A minibinder against a MerR-type helix-turn-helix protein

The starting design is a helical, 72-residue minibinder that lays two of its helices against an HTH MerR-type domain-containing protein, possibly just one domain of it. All structures and outcomes here are computed, and none has been measured.

Target: MNTQYTITELAREFDVTPRAIRFYEDQGLLSPSREGSSGLRRVYSGRDRTRLKLTLRGKRLGFTLSEIRDLLDVYESPTDTVPQLHAFLATVARHREVLERQLEDLNATLEDLAQYETQARSLLDKSTREAKPA

Starting design: EEESRSRIARRLARFARRLLRENGVDNPDIIERLELFAGFFALFVDDDDDDEDLLEYAQGFLKKAYNSLVSS

Modelled complex:
């Protein structure tokens, strides 16, 4: 089991660019250690790999990077859990409102497509009927 | 796979309940808060995920949250 990762190994595993991984570090999502006397090489831990995985999954669920960072920070340091729980609930509520609006838009689109499908079938039936009498 | 996602989510819920039972916790506020954290983390579990590092990360968080809740 690998407990240390290079940026290239992480980029390959998760199909992202090294630039994206450095950007996630800049946003506070990853915290690699430094190796060598000058600190030139970044080494990512298993914890960093897990946080990257959670970041990508949070993005798929529609969370912003800022929201993901706040949620991961709650997960790792819950020493003052009452304020952190309130922040967590506010984030969840906000995201739920966004998703509910997206669901409403999707349902409206499905209704429109159903109407267009009905209209297209009516036009096909009319065209077939007009062609046959001849 | 759906069974893998369901299995990991059930493992997290079982872990949270075990923490509460092993320590004799019957405070409904503590129980509700811990179960909320476990349920939310389960949203991040993928169908084909069998990542034990992810499970260990989640269990570590739940244990820290539990310790904070009971000491407050």
């Amino acid at each position: 089991m690998n407990t240390q990762y290079t940026i290239t190994e992480l980029a390959r595993e998760f199909d992202v660019t090294p630039r994206a991984i450095r950007f996630y570090e800049d946003q506070g999502l990853l915290s690699p250690s430094r190796e060598g006397s000058s600190g030139l090489r970044r080494v990512y831990s298993g914890r960093d790999r897990t946080r990257l995985k959670l970041t990508l999954r949070g993005k798929r669920l529609g969370f912003t990077l800022s929201e993901i960072r706040d949620l991961l920070d709650v997960y790792e340091s819950p020493t003052d859990t009452v304020p952190q729980l309130h922040a967590f609930l506010a984030t969840v509520a906000r995201h739920r409102e966004v998703l509910e609006r997206q669901l409403e838009d999707l349902n409206a689109t499905l209704e429109d497509l159903a109407q267009y499908e009905t209209q297209a079938r009516s036009l096909l039936d009319k065209s077939t009927r007009e062609a046959k009498p001849a | 796979e759906e069974e893998s996602r369901s299995r990991i989510a059930r493992r997290l819920a079982r872990f949270a309940r075990r923490l509460l039972r092993e320590n004799g916790v019957d405070n409904p506020d503590i129980i509700e808060r811990l179960e909320l954290f476990a349920g939310f983390f389960a949203l991040f579990v993928d169908d084909d995920d069998d990542d034990e590092d992810l499970l260990e990360y989640a269990q570590g968080f739940l244990k820290k949250a539990y310790n904070s809740l009971v000491s407050s």

From the binder's second helix, F37, F40, F41 and F44 reach a largely nonpolar target surface that includes L54, L61, F63, L71, Y75, L85 and F88. An acidic stretch follows, in which D46, D49, D51 and D53 pair with the target's R49, K53, R57 and R60. On the binder's third helix, Y57, F61, K64 and A65 cover the target from T50 across to Y75, E76 and P78. Mutations always refer to the binder, and each variant is made from the best design so far, called the baseline.

1. Binder L36 grazes target L85 and L89, F44 rests against target L54, R57, G58 and L61, and D49 forms salt bridges with target K53 and R57. Does L36D/F44K/D49L sacrifice predicted binding strength? Yes, a great deal, and no reliable pose emerges. Putting charges beside nonpolar surface while removing a well-paired acid is probably costly, though the mutations cannot be judged separately.

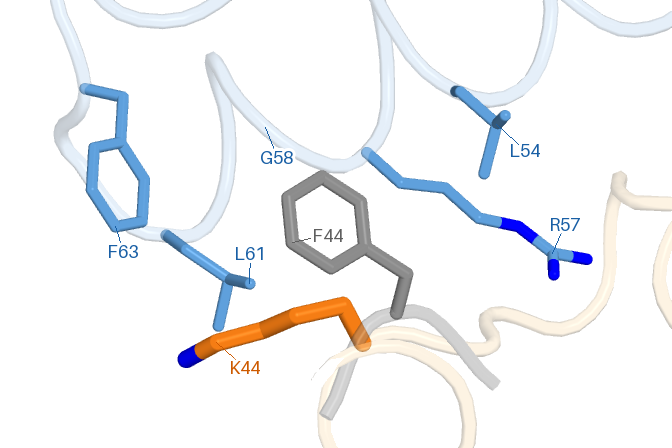
F44K overlaid on the earlier pose near target L54, R57, G58, L61 and F63, with the old side chain gray, the new one orange and target residues blue. In every panel, a dashed line is a polar contact in that particular model; the description keeps to bonds found in a majority of the models.

2. Binder D29, in the second helix, has no lasting contact with the target. How would D29E change modelled engagement? It leaves engagement about the same. The longer acid also stays clear of the target, and although binder Y57 picks up target R47, the baseline stands.

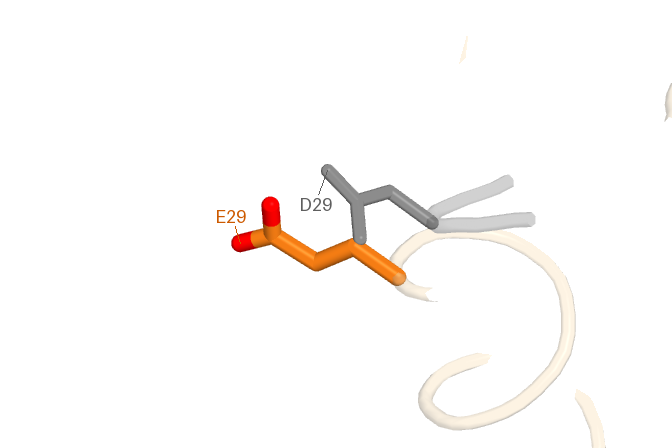
D29E, with no target residue near enough to draw.

3. The binder's L54, in the third helix, lies against the target's own L54. Is predicted binding with L54S stronger or weaker? Weaker, and the pose becomes uncertain. Serine is small and polar, so it may give up packing that supports the interface or the helix itself.

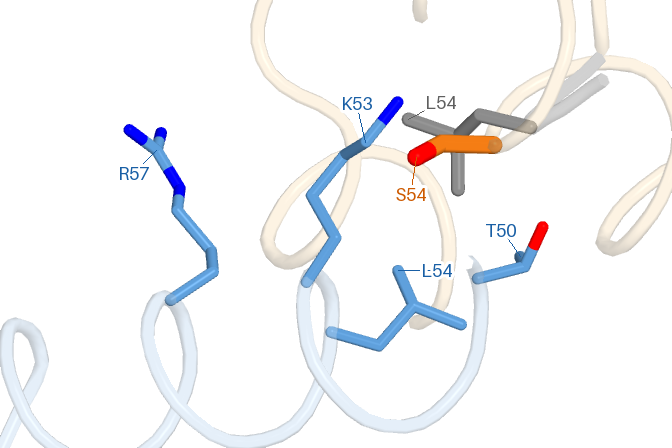
L54S beside target T50, K53, L54 and R57.

4. Binder I30, in the second helix, holds no steady target contact. Is binding expected to get worse or better with I30V? Most likely neither. Valine keeps the branched, nonpolar character and likewise sits off the interface. Binder L36 settles against target L89, but the mutation is not kept.

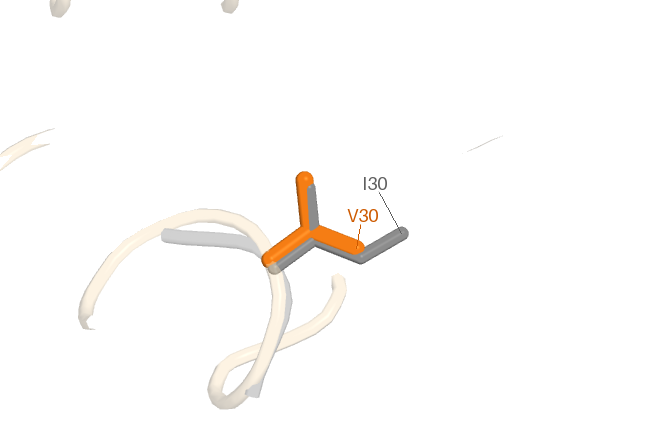
I30V, with the old binder overlaid on the new pose and no target residue close enough to show.

5. Binder E1 is free of the target at the chain's start, while F37 leans on target L85. Is the effect of E1S/F37Y on predicted affinity positive, negative or null? Positive, and this becomes the baseline. Y37 hydrogen-bonds to target D80 and Q84 and packs against F88. Elsewhere, binder D53 gains a hydrogen bond to target Y5, and binder S68 one to the target's T79 backbone. Tyrosine plausibly suits this border between polar and nonpolar surface, although its effect is not separated from that of S1, which stays off the target.

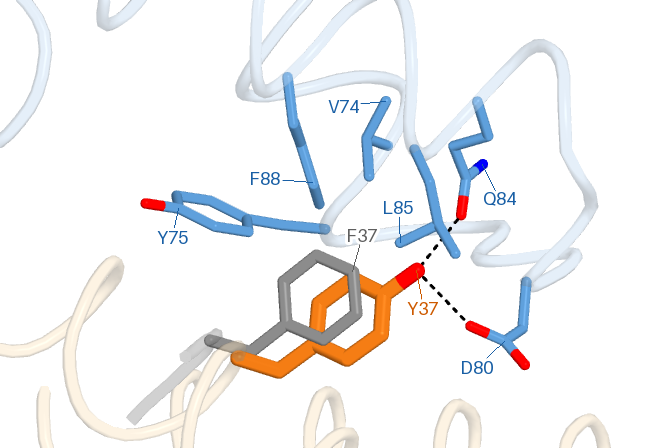
F37Y among target V74, Y75, D80, Q84, L85 and F88.

6. Binder Y37 engages target D80, Q84 and F88. In the loop, V45 brushes target R57 and D48 forms a salt bridge with it. Does Y37R/V45Q/D48I cost predicted strength? Yes, it does. The pose shifts, with R37 pairing with target D80 and bonding to nearby backbone, Q45 skimming target L61, and I48 holding no contact. Binder F44 also leaves target L61 and F63. The new polar bonds may not repay the lost aromatic packing and loop salt bridge.

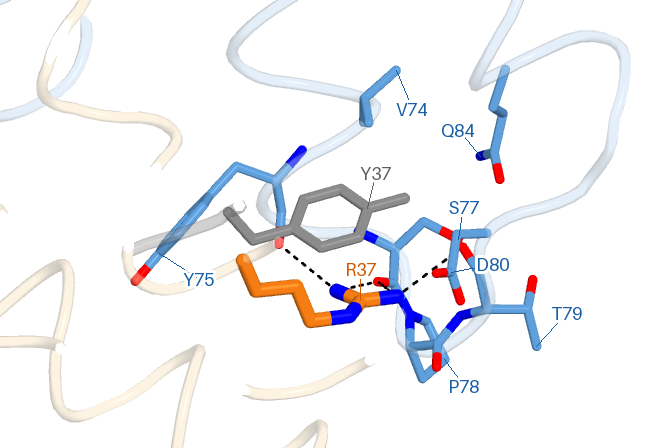
Y37R near target Y75, S77, T79, D80 and Q84.

7. Binder D46, in the loop, forms salt bridges with target R57 and R60. How would D46G alter computed engagement? It weakens it sharply. Glycine only grazes target R57, the pose moves, and the links from binder R33 to target D80 and binder D53 to target Y5 disappear. In this sequence, the acid apparently helps hold the binder in position.

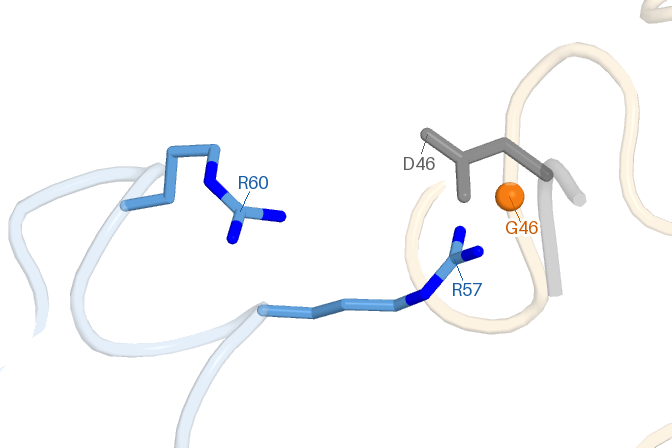
D46G next to target R57 and R60.

8. Binder L69, late in the third helix, rests on target D80. Which word fits the predicted binding of L69I, stronger or weaker? Stronger, so I69 joins the baseline. It still touches target D80, while binder S68 switches its backbone partner from target T79 to D80, Y37 bonds to the target's T79 backbone, and F44 reaches target T91. The contact between the two L54 residues lapses. Isoleucine's different branching may seat this end of the helix better.

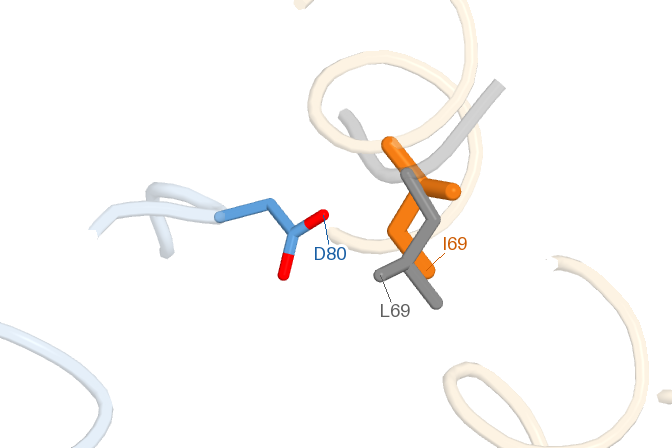
L69I beside target D80.

9. Binder V25 and Q59 have no steady target partners, whereas D46 pairs with target R57 and R60. Does modelled binding get worse or better with V25E/D46G/Q59E? Much worse, most likely. Neither glutamate finds a partner, the loop's salt bridges from position 46 vanish, and binder R33 and Y37 let go of target D80. D46G could account for this, given its earlier result alone.

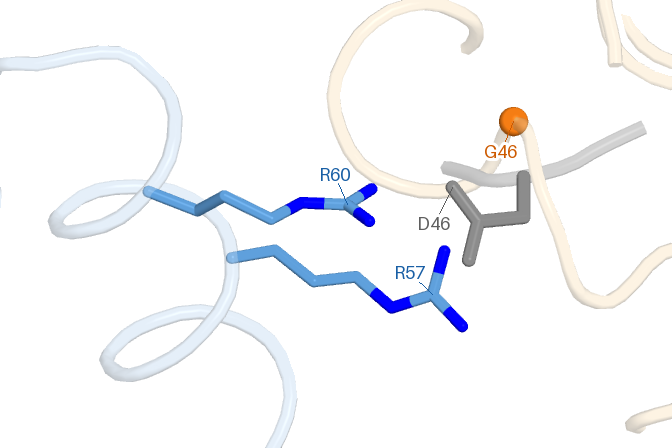
D46G with target R57 and R60.

10. Binder V45, at the start of the loop, makes only glancing contact with target R57. Is the predicted effect of V45A positive, negative or null? Essentially null, and the baseline keeps valine. Alanine brushes the same arginine, suggesting that the extra bulk contributes little.

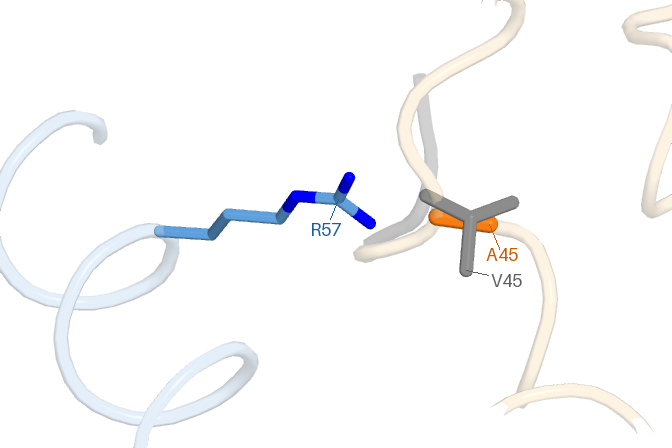
V45A near target R57.

11. Binder L43 touches target H95. Y57 spreads over target R47, T50, R51, L54 and Y75 and hydrogen-bonds to E76, whose backbone also bonds to binder K64 beside target P78. Does L43M/Y57F/K64H sacrifice predicted strength? Yes, severely, leaving no dependable pose. Phenylalanine lacks the hydroxyl and histidine lacks lysine's reach, so both bonds to target E76 may fail, though M43 could share the blame.

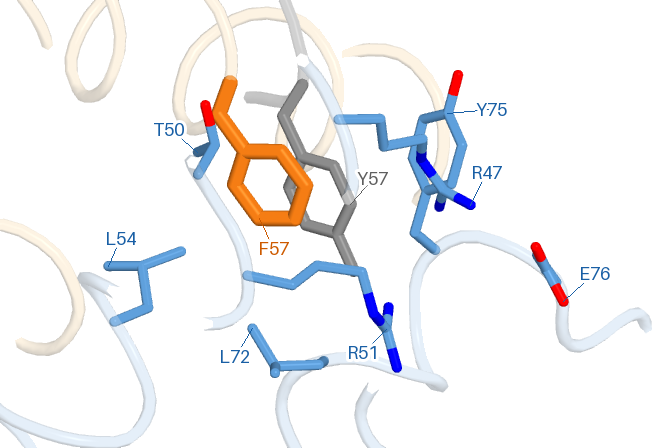
Y57F among target R47, T50, R51, L54, Y75 and E76.

12. Binder F41 contacts target L54 and Y75, F44 nestles among target L61, F63, L71 and T91, and the terminal S72 skims target D80. How would F41A/F44W/S72A change predicted engagement? It weakens it greatly. A41 has only a backbone hydrogen bond with target Y75, and A72 has no steady contact. W44 lies against target L54, L71, L72 and Y75, partly where F41 was. One larger ring seems a poor substitute for the phenylalanine pair, although no mutation is isolated here.

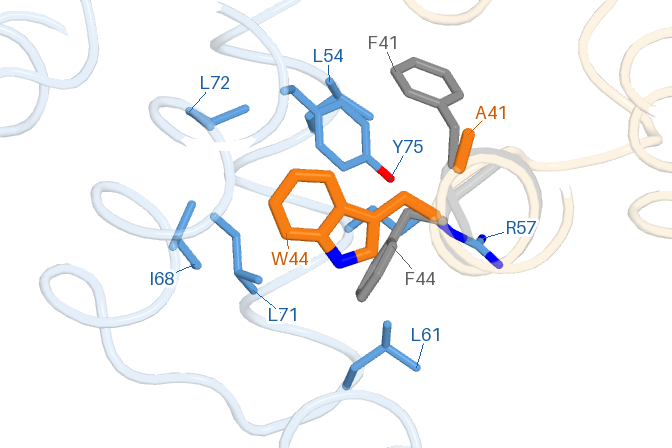
F44W and F41A near target L54, R57, L61, L71, L72 and Y75.

13. Binder S68, in the third helix, touches target T79 and hydrogen-bonds to the backbone of D80. Is S68Y predicted to bind more strongly or more weakly? Neither; it is about equal and is not kept. Y68 still touches target T79, but its own bond to target D80 goes, as do those of binder R33 and Y37. New packing, by binder Y37 on target T81 and binder F40 on target Q84 and L85, may compensate.

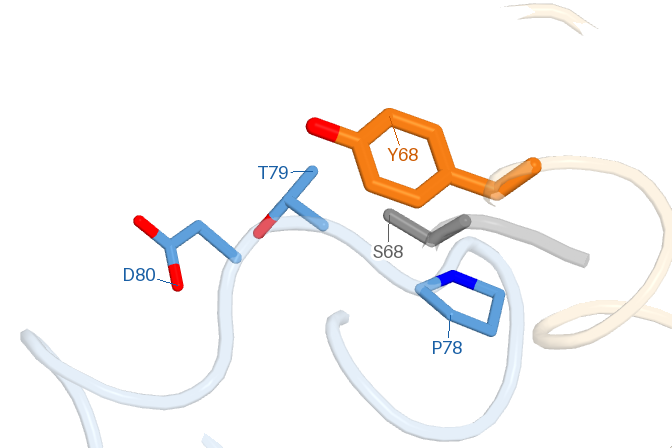
S68Y beside target P78, T79 and D80.

14. Binder F40 sits among target L71, Y75, F88 and T91, binder L54 has a backbone hydrogen bond with target T50, and S68 meets target T79 and D80. Should we expect worse or better binding from F40M/L54N/S68V? Far worse, most likely, with no trustworthy pose. Losing a central ring is one plausible cause. Another is the polar side chain at binder position 54, which echoes L54S.

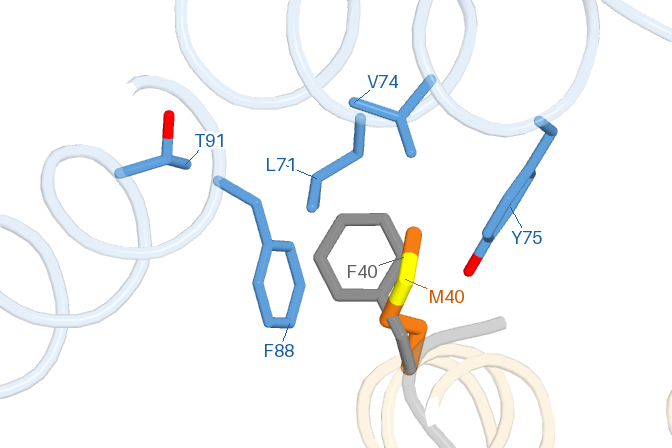
F40M among target L71, V74, Y75, F88 and T91.

15. Binder G39, in the second helix, has no steady target contact, V45 brushes target R57, and D46 pairs with target R57 and R60. Is the effect of G39R/V45A/D46G on computed affinity positive, negative or null? Positive, and all three mutations enter the baseline. R39 stays off the target, A45 and G46 only graze it, and binder F44 trades target L61 for H95. The contacts do not explain the gain. Replacing a helical glycine may steady the fold, but G39R is not tested alone. Evidently the cost of D46G depends on the surrounding sequence.

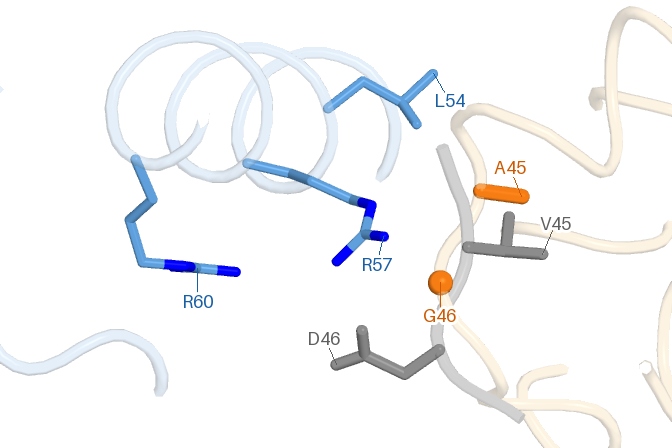
D46G and V45A near target L54, R57 and R60.

16. Binder R17, in the first helix, has no lasting contact with the target. Does R17A give up predicted strength? Yes, a large amount. A17 has no target partner either, yet binder Y37 loses target D80 and F88, and binder F40 loses target T91. The arginine may support the binder's fold, though the contacts do not establish this.

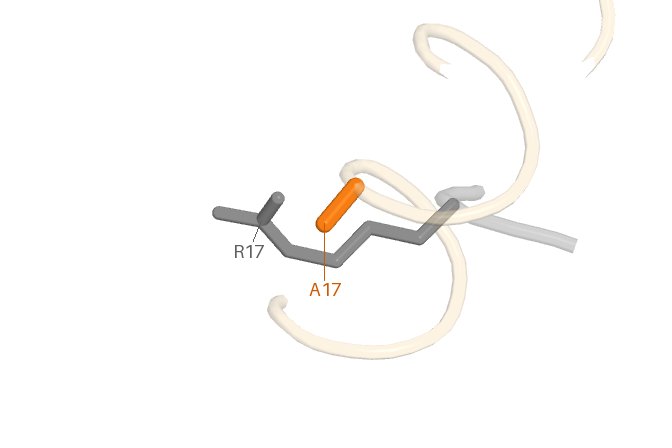
R17A, with no target residue in drawing range.

17. Binder R17 and L55 hold no steady target contacts, while S68 meets target T79 and D80. What would R17A/L55V/S68Y do to modelled engagement? It weakens it drastically. The pose shifts, Y68 lands on target V82, and binder R33 and Y37 release target D80. R17A is the leading suspect, since it is also very costly alone.

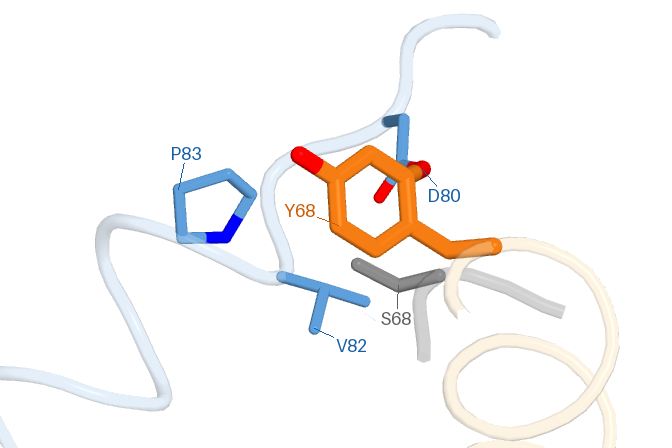
S68Y near target D80, V82 and P83, with the old binder overlaid on the new pose.

18. Binder D49, in the loop, now has no steady target partner, and S68 lies against target T79 and D80. Is predicted binding with D49P/S68Y stronger or weaker? Weaker. Y68 covers target P78 and T79, and binder R33 and Y37 again lose target D80. Because S68Y is neutral on an earlier baseline, suspicion falls on proline, which makes no contact but may constrain the loop.

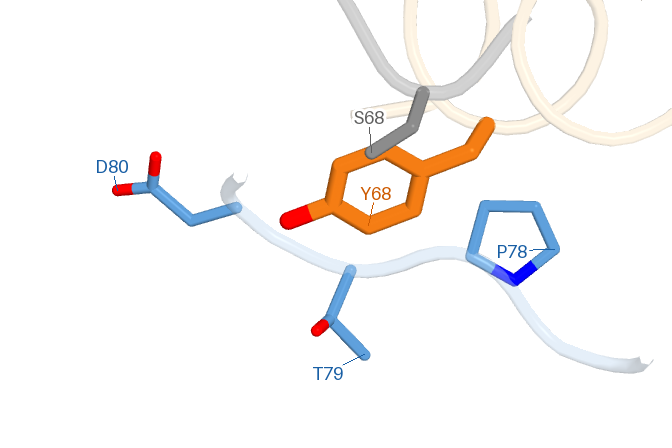
S68Y with target P78, T79 and D80.

19. Binder R5 and I30 are off the interface, and S68 contacts target T79 and D80. Is binding expected to worsen or improve with R5E/I30V/S68Y? Most likely neither, so the baseline stays. E5 and V30 remain clear of the target, and Y68 rests on target P78 and T79. Fresh packing of binder Y37 and F40 against target T81 may offset the lost bonds to target D80.

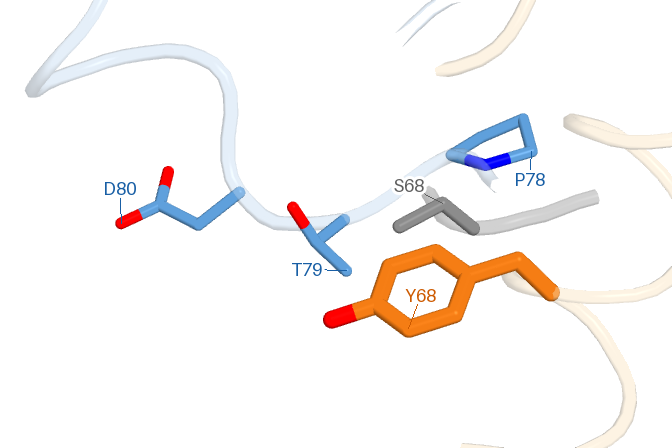
S68Y near target P78, T79 and D80.

The best design overall is variant 15, which carries E1S/F37Y/G39R/V45A/D46G/L69I. It is predicted to bind far better than the starting design, with a confidently modelled interface.

Final design: SEESRSRIARRLARFARRLLRENGVDNPDIIERLELYARFFALFAGDDDDDEDLLEYAQGFLKKAYNSIVSS

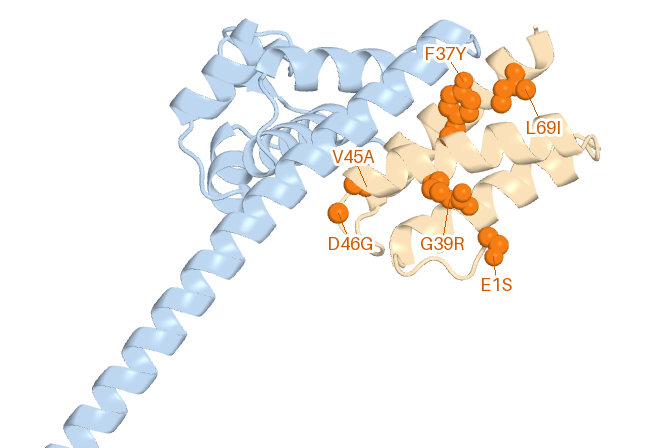
The final complex, with the target pale blue, the binder pale orange and the side chains that differ from the start as orange spheres.

For this target, the predictions favor an aromatic center with polar edges. Binder F40, F41 and F44 cover target F63, L71, Y75, F88, T91, V92 and H95, and every variant that alters them fares poorly, though always alongside other mutations. Tyrosine suits binder position 37, packing on target F88 while bonding to D80 and Q84. On the third helix, the favored design has Y57 and K64 bonding to target E76, F61 and A65 against target P78, and isoleucine rather than leucine at 69 beside target D80. Serine or tyrosine serves at 68. Acids at binder positions 48, 51 and 53 complement target R49 and K53.

The predictions argue against polar replacements for binder L54, and more tentatively against charges at 36 and 44 or proline at 49. They also favor keeping binder R17, despite its lack of steady target contact, and removing D46 only in the company of G39R and V45A.